Antibody Fv replacements against human alsin

The target was a segment of human alsin (ALS2), a protein linked to inherited motor neuron disease. The site was a mostly helical surface with a few loop residues, mixing basic, polar and hydrophobic side chains.

Target sequence: GYIASLHELATTERRFYSKLSDIKSQILRPLLSLENLGTTTTVQLLQEVASRFSKLCYLIGQHGASLSSFLHGVKEARSLVILKHSSLFLDSYTEYCTSITNFLVMGGFQLLAKPAIDFLNKNQELLQDLSEVNDENTQLMEILNTLFFLPIRRLHNYAKVLLKLATCFEVASPEYQKLQDSSSCYECLALHLGRK

Starting Fv: VH: EVQLVESGAEVKKPGSSVKVSCKASGGTFRDYAISWVRQAPGQGPEWMGGIIPLFGTARYAPKFQGRVTITADDFAGTVYMELSSLRSEDTAMYYCARESYWGDYFDYWGKGTTVTVSS VL: QSVLTQPPSVSAAPGQKVTISCSGSSSNIGDNYVSWYQQLPGTAPKLLIYDNNKRPSGIPDRFSGSKSGTSATLGITGLQTGDEANYYCGTWDSSLSAGYVFGGGTKLTVL

Computed backbone of the complex, before any changes:
């Protein structure tokens, strides 16, 4: 029902935040602190990825923290940020995915200098764990791609949870229509970004 | 370029409250954490707390918990800090500052506003 | 008393080099990234160094930062009279309720 769906949103958002936070603190920040990271262009593109990733991580963390008000009945579902301010949330996902796509199209992690590649190889077990890739023979570059495209999977999850919340309202109600429309927006964006 | 502007200087009596505002221009404001940092004369800066206007959830330094209230008017693009039960030790320059998306440093600072507590 | 300890003052002649130390604990400098702020007379603090050793755009490379254990260091080479300012380290403290802490500051005088 309603409370179970909100609990699912809150629990999965906290888990997703924890994963993004670990990627930021254990991979991105140390990587960007290296003295020799690559060419100026490669470094600038990676810095943009990190900036957009950090914005997304920050928003996800605050969203997760805010959800307790809904679980305790203080706020109604129509006030959820993923509904009320969906364009800002969707724009943040789009900006991040654009940044990682631009980086990868220009050669991506393969163009990093040796100290950066060595850092990534040294942390391959952590990267594999965070990406949830099960095949131990998976190449580093495939692990990195899977890891940095995790936000697209989250958009599908938002769409699913919003549909579950919609079933808690009358089909003719404004709440039902808003939740269903928002779910469609998140799903549409997820499919669009996935094809890139 | 992002600019942060605090409201004007205030002179207050002990035991009263003060409410200072901070408005951003030249950039987005709503999805950044905005912090309040004070600096007494001859002292280092002291973080008081912060808020992301979009989410409306504030957090506070332990020293100020119970005396400070940080709020945001998302529509007006303004963050407020209210400090109650004022004492002479609260005489300081008060800054608003924007946290980076990394979440652990302040990349833009307002010019600050003076709060003077005297009888 | 500041959680992060800095020397109250340092001085050197133009063109020379200084270092400014910042001492903390495992819960702040040890576990977290350190930033440095420059405060020129009569102005607000300005970000000088972030992520222990990174410079924002517009900060010259004569400013440098480093971290070892529970201590951080700001280095300034090629001193100019315009560098005369107060310098503060800052970082999150993971203990208790997690708050941001600043050093008490170091006044740099260029003689």
């Amino acid at each position: 029902g309603y409370i179970a769906s909100l609990h699912e949103l809150a629990t999965t958002e906290r888990r997703f935040y924890s994963k993004l936070s670990d990627i930021k603190s254990q991979i991105l920040r140390p990587l960007l602190s290296l003295e020799n990271l690559g060419t100026t262009t490669t470094v600038q593109l990676l810095q943009e990825v990190a900036s957009r990733f950090s914005k997304l991580c920050y928003l996800i963390g605050q969203h997760g923290a805010s959800l307790s008000s809904f679980l305790h009945g203080v706020k109604e579902a129509r006030s959820l940020v993923i509904l009320k301010h969906s364009s800002l949330f969707l724009d943040s996902y789009t900006e991040y995915c654009t940044s990682i796509t631009n980086f990868l199209v220009m050669g991506g992690f393969q163009l990093l200098a040796k100290p950066a590649i060595d850092f990534l190889n040294k942390n391959q077990e952590l990267l594999q764990d965070l990406s949830e890739v099960n095949d131990e023979n998976t190449q580093l570059m495939e692990i990195l791609n899977t890891l940095f495209f995790l936000p697209i999977r989250r958009l599908h999850n938002y769409a699913k949870v919003l549909l579950k919340l919609a079933t808690c309202f009358e089909v003719a109600s404004p709440e039902y229509q808003k939740l269903q429309d928002s779910s469609s927006c998140y799903e549409c964006l997820a499919l669009h970004l996935g094809r890139k | 370029e992002v600019q942060l502007v605090e409201s004007g200087a205030e002179v207050k009596k002990p035991g009263s409250s003060v409410k200072v505002s901070c408005k951003a221009s030249g950039g987005t404001f709503r999805d950044y954490a905005i912090s309040w940092v004070r600096q007494a004369p001859g002292q280092g800066p002291e973080w008081m707390g912060g808020i992301i206007p979009l989410f409306g959830t504030a957090r506070y330094a332990p020293k100020f918990q119970g005396r400070v209230t940080i709020t945001a008017d998302d529509f007006a693009g303004t963050v407020y800090m209210e400090l109650s039960s004022l004492r002479s030790e609260d005489t300081a320059m008060y800054y608003c500052a924007r946290e980076s998306y990394w979440g652990d440093y302040f990349d833009y600072w307002g010019k600050g506003t003076t709060v003077t507590v005297s009888s | 008393q500041s959680v992060l300890t800095q020397p109250p003052s340092v001085s050197a002649a133009p063109g020379q080099k200084v270092t400014i130390s910042c001492s903390g604990s495992s819960s702040n400098i040890g576990d977290n990234y350190v930033s440095w702020y420059q405060q020129l007379p009569g102005t607000a603090p300005k970000l000088l160094i972030y992520d222990n050793n990174k410079r924002p755009s517009g900060i010259p490379d004569r400013f440098s930062g480093s971290k070892s254990g529970t201590s951080a260091t700001l280095g300034i080479t090629g001193l100019q009279t315009g560098d005369e300012a107060n310098y503060y380290c800052g970082t999150w403290d993971s203990s208790l309720s997690a708050g941001y802490v600043f050093g008490g500051g170091t006044k740099l005088t260029v003689l």

All structures and outcomes were computed rather than measured, and may be mistaken. Numbering is sequential along each chain; binder residues are marked heavy or light, and all others are the target's.

1. With heavy D31Y and heavy I52K, the binder was predicted to grip the target worse than the start did. These removed an acid from CDR-H1 and put a charge in place of a hydrophobic residue in CDR-H2. Neither design could be placed reliably on the target, so contacts offered no explanation. The start remained the current lead.

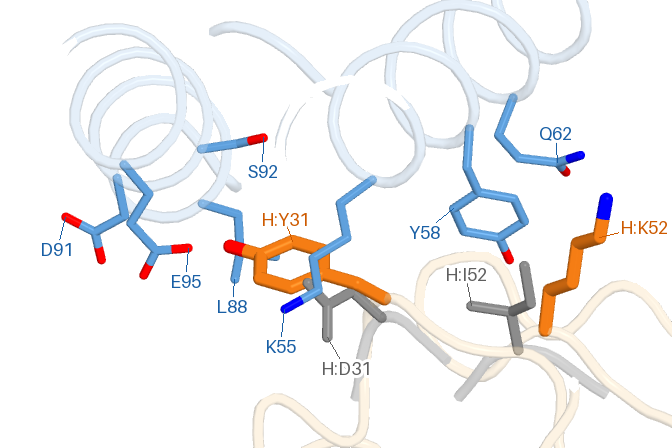
Heavy D31Y and I52K near target Lys55, Tyr58, Gln62 and Leu88, with the old binder laid onto the new pose, old side chains gray, new ones orange and target residues blue. In every panel, a dashed line is a polar contact in that particular model; the text follows the consensus of the predictions, so the two can differ.

2. Model output for heavy R59K with light K54R: improved binding to the target. A defined pose emerged, in which light Arg54 in CDR-L2 rested against Leu32, while heavy Lys59 in CDR-H2 made no lasting contact. Arginine's broad guanidinium group may have suited that spot, but neither replacement was tested alone. Both were carried forward.

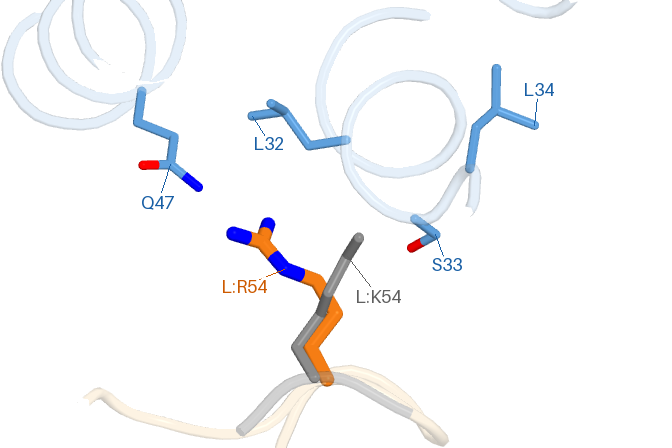
Light K54R beside target Leu32, Ser33, Leu34 and Gln47.

3. Against the current lead, the heavy Y101D candidate lost heavily on predicted affinity. Heavy Tyr101 in CDR-H3 had lain against Ser54, Lys55 and Tyr58 and made a backbone hydrogen bond to Lys24. With aspartate the pose became uncertain, suggesting that a small acid could not replace the ring's packing, even near lysines. Tyrosine stayed.

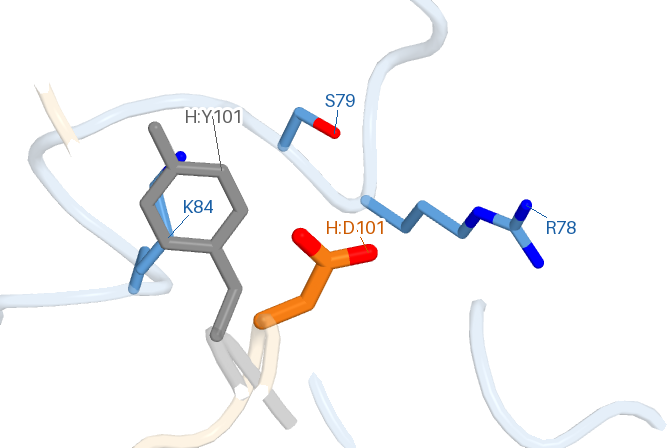
Heavy Y101D with target Arg78, Ser79 and Lys84, the old binder laid onto the new pose.

4. Predicted consequence of heavy D31L with heavy L54I: strengthened binding. Heavy Leu31 gave up aspartate's salt bridge to Lys55 but packed against Lys55, Leu59 and Leu88. Heavy Ile54 in CDR-H2 kept the contacts with His85 and Leu88. In the framework, heavy Asp74 gained a salt bridge to Lys84 and a hydrogen bond to His85, and heavy Phe75 met Lys84. These gains may have outweighed the lost bridge. Both replacements were kept.

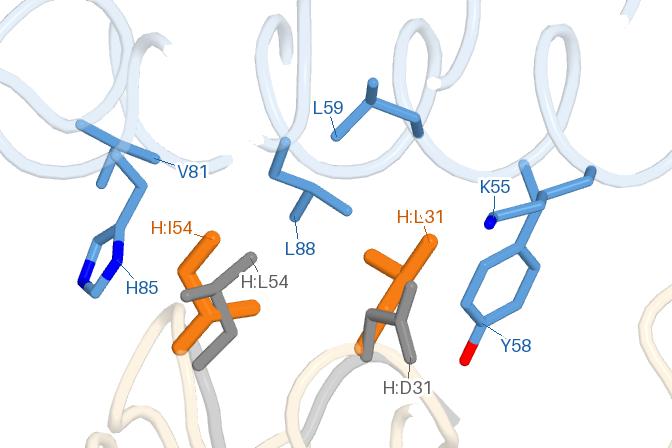
Heavy D31L and L54I among target Lys55, Leu59, Val81, His85 and Leu88.

5. With heavy G103E, the binder was predicted to grip far worse. Heavy Gly103 in CDR-H3 had only grazed Lys24 and Arg29. Glutamate might have paired with either, yet no reliable pose remained. The loop probably needed glycine's small size or backbone freedom, and the candidate was dropped.

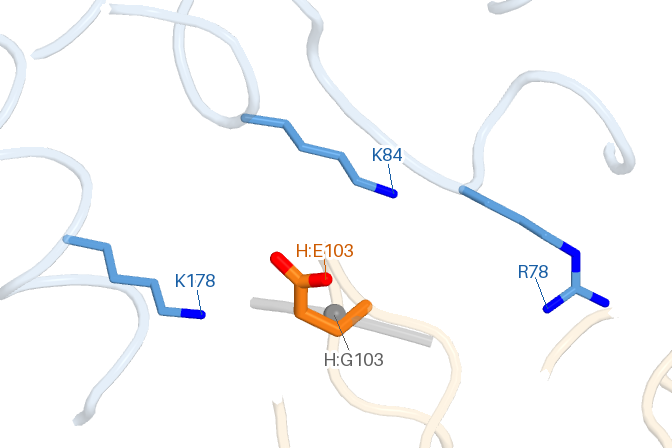
Heavy G103E with target Arg78, Lys84 and Lys178, the old binder laid onto the new pose.

6. Model output for heavy L31D with light N32K: greatly improved binding. Heavy Asp31 recovered the Lys55 salt bridge and still touched Leu88, which heavy Arg30 now also reached. Heavy residues 31 and 55 both let go of Leu59. Light residue 32 in CDR-L1 made no stable contact before or after. The restored charge pair was a plausible contributor, although an indirect effect of the new lysine could not be excluded. This became the current lead.

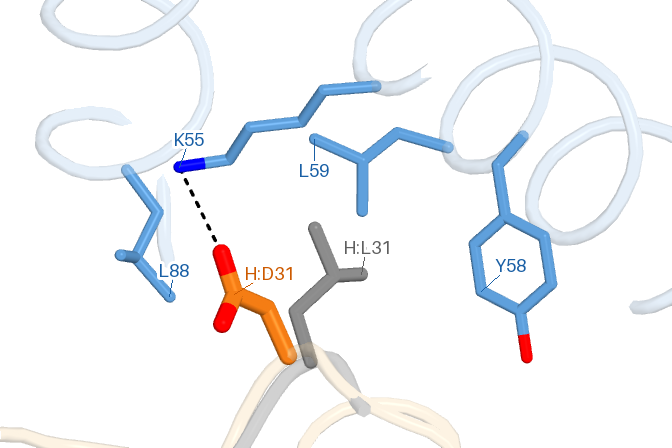
Heavy L31D facing target Lys55, Tyr58, Leu59 and Leu88.

7. Against the current lead, the candidate with heavy D31E, T57S and R98K tied on predicted affinity. Heavy Glu31 kept the Lys55 bridge and Leu88 contact, while heavy residues 57 (CDR-H2) and 98 (CDR-H3) stayed off the target. Heavy Ala33 gained packing with Tyr58, and heavy Trp102 lost packing with Lys24. Nothing was carried forward.

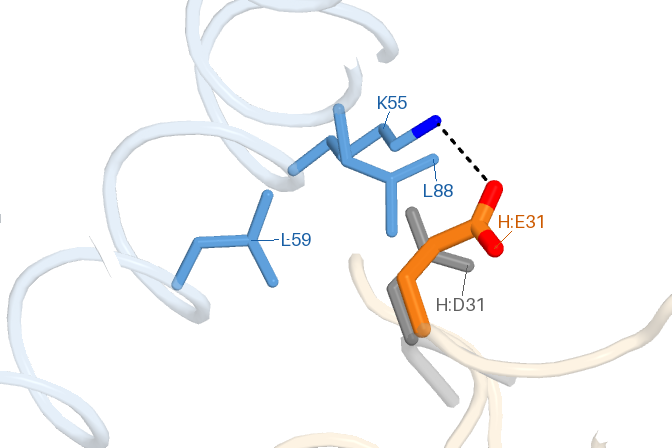
Heavy D31E beside target Lys55, Leu59 and Leu88.

8. Predicted consequence of heavy D31E alone: preserved binding. The longer acid again paired with Lys55 and touched Leu88, and heavy Trp102 again lost its packing with Lys24. Either acid length appeared to serve, and the current lead stood.

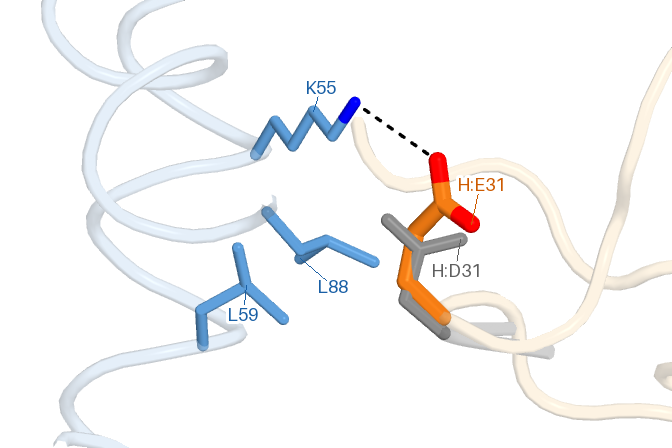
Heavy D31E with target Lys55, Leu59 and Leu88.

9. With heavy T57S, heavy R98K and light D31N (CDR-L1), the modelled grip was far worse. None of these positions held the target before or after. Elsewhere, heavy Arg30 lost its hydrogen bond to His85, heavy Asp31 its Leu88 contact, and heavy Asp74 its Lys84 bridge. New packing of heavy Thr28 with Leu88, heavy Phe55 with Leu59 and light Arg54 with Leu32 apparently did not compensate. The effect seemed indirect, and the candidate was dropped.

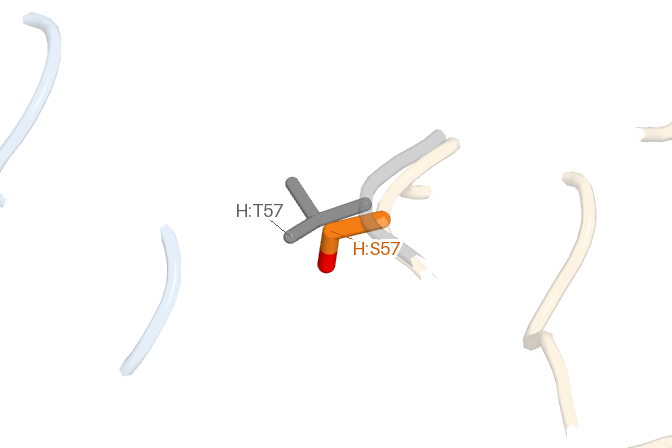
Heavy T57S, with no target residue close enough to draw.

10. Model output for heavy D31E, light S35N and light N53K: slightly improved binding. Heavy Glu31 reproduced aspartate's contacts, and light residue 35 in CDR-L1 remained off the target. Light residue 53 in CDR-L2, previously without a steady partner, now brushed Ser33, a thin explanation for the gain. All three entered the current lead.

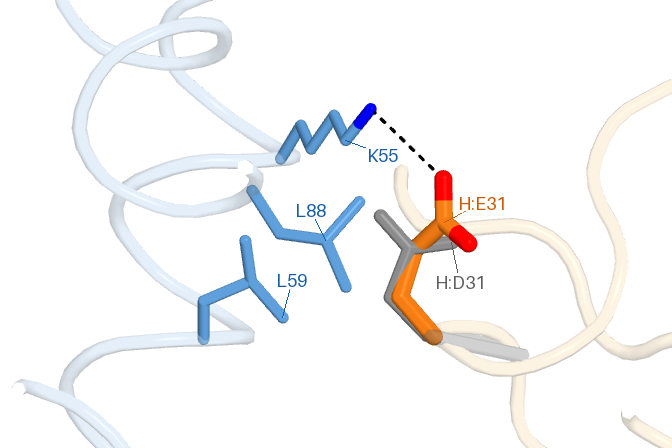
Heavy D31E near target Lys55, Leu59 and Leu88.

11. Against the current lead, the heavy E31D candidate tied on predicted affinity. The Lys55 bridge and Leu88 contact persisted, although heavy Ile54 slipped off Val81. The two acids again looked interchangeable, which pointed to the light chain for the preceding small gain. Glutamate stayed.

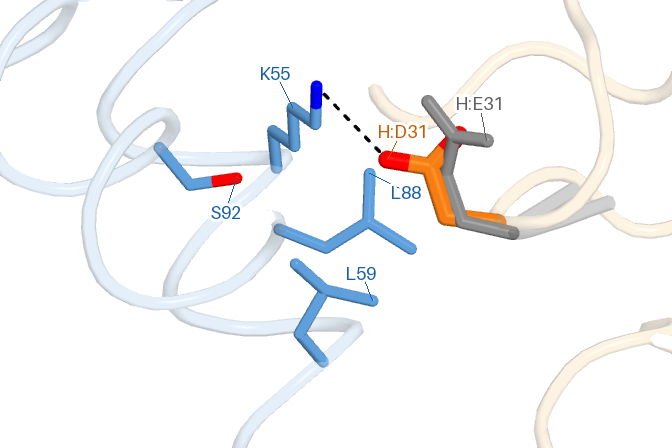
Heavy E31D beside target Lys55, Leu59, Leu88 and Ser92.

12. Predicted consequence of heavy R98K with light D31N: preserved binding. Neither position engaged the target in either form. Heavy Ala33 picked up Tyr58 while heavy Arg30 released Leu88, perhaps an even exchange. Neither replacement was kept.

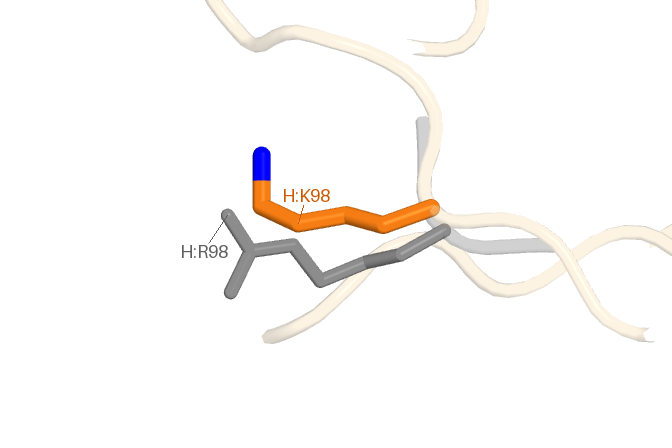
Heavy R98K, with no target residue within drawing range.

13. With heavy T57S, light D31N and light N35S, the binder was expected to grip about the same. All three positions remained without steady contacts. Packing was lost between heavy Arg30 and Leu88, heavy Ile54 and Val81, and heavy Trp102 and Lys24, suggesting that these particular contacts were dispensable. The current lead was unchanged.

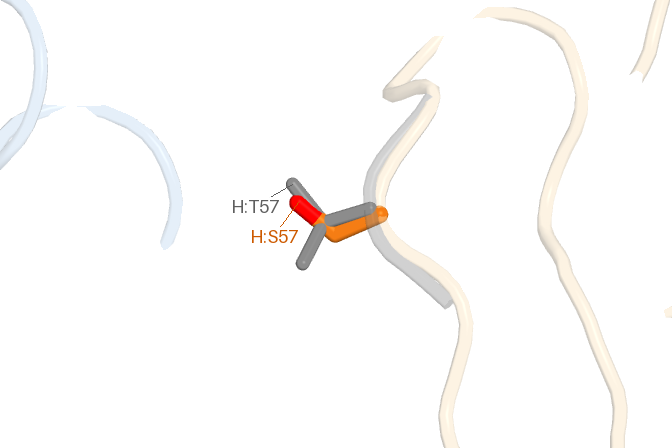
Heavy T57S, with no target residue near enough to show.

14. Model output for light D31N with light N35S: essentially unaltered binding. Neither position held the target before or after, and heavy Arg30 and heavy Trp102 lost the same packing as in candidate 13. The current lead stayed. Every replacement from candidate 9 had now been tolerated in another setting, so that large loss probably depended on the combination or its background.

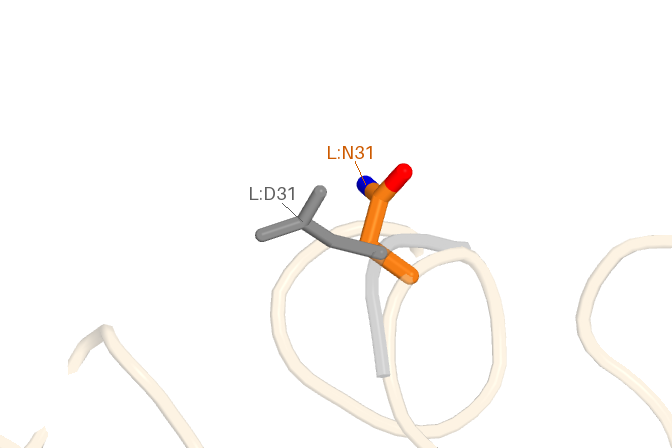
Light D31N, with no target residue close enough to draw.

The best design was candidate 10, with a confidently modelled interface and far better predicted binding than the start. It carried heavy D31E, L54I and R59K, and light N32K, S35N, N53K and K54R.

Final Fv: VH: EVQLVESGAEVKKPGSSVKVSCKASGGTFREYAISWVRQAPGQGPEWMGGIIPIFGTAKYAPKFQGRVTITADDFAGTVYMELSSLRSEDTAMYYCARESYWGDYFDYWGKGTTVTVSS VL: QSVLTQPPSVSAAPGQKVTISCSGSSSNIGDKYVNWYQQLPGTAPKLLIYDNKRRPSGIPDRFSGSKSGTSATLGITGLQTGDEANYYCGTWDSSLSAGYVFGGGTKLTVL

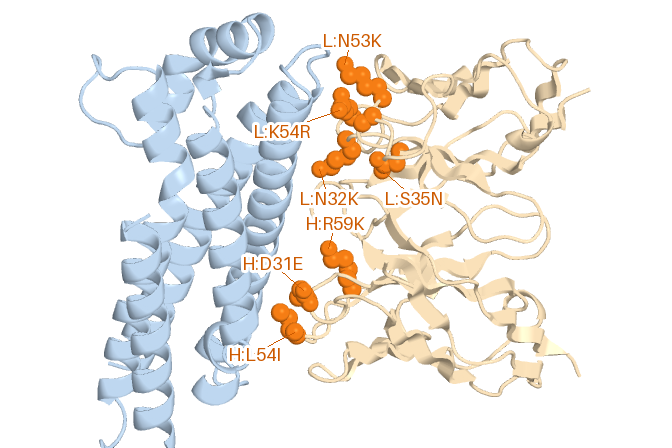
The whole final complex, with the target pale blue, the binder pale orange and side chains that differ from the start as orange spheres.

The predictions favored an aromatic CDR-H3, with heavy Tyr101 against Ser54, Lys55 and Tyr58, and glycine at heavy 103. Between them, heavy Trp102, which was never varied, covered Lys24, Leu28, Arg29, Leu32 and Ala50. The hydrophobic heavy residues Ile52, Ile54 and Phe55 formed a second patch over Tyr58, Gln62, His63, Val81, His85 and Leu88.

Around this packing, the favored design matched basic target residues with acids: aspartate or glutamate at heavy 31 for Lys55, heavy Asp74 for Lys84, and light Asp51 for Arg29. Only the first of these was probed, and leucine was also accommodated there. Heavy Arg30 hydrogen-bonded to His85, and light Arg54 to the backbone of Leu32.

The predictions disfavored acids at heavy 101 or 103 despite the nearby positive charges and, less certainly, heavy D31Y combined with heavy I52K. They also argued for care in stacking mild replacements away from the interface, since one such set cost polar contacts with Lys84 and His85.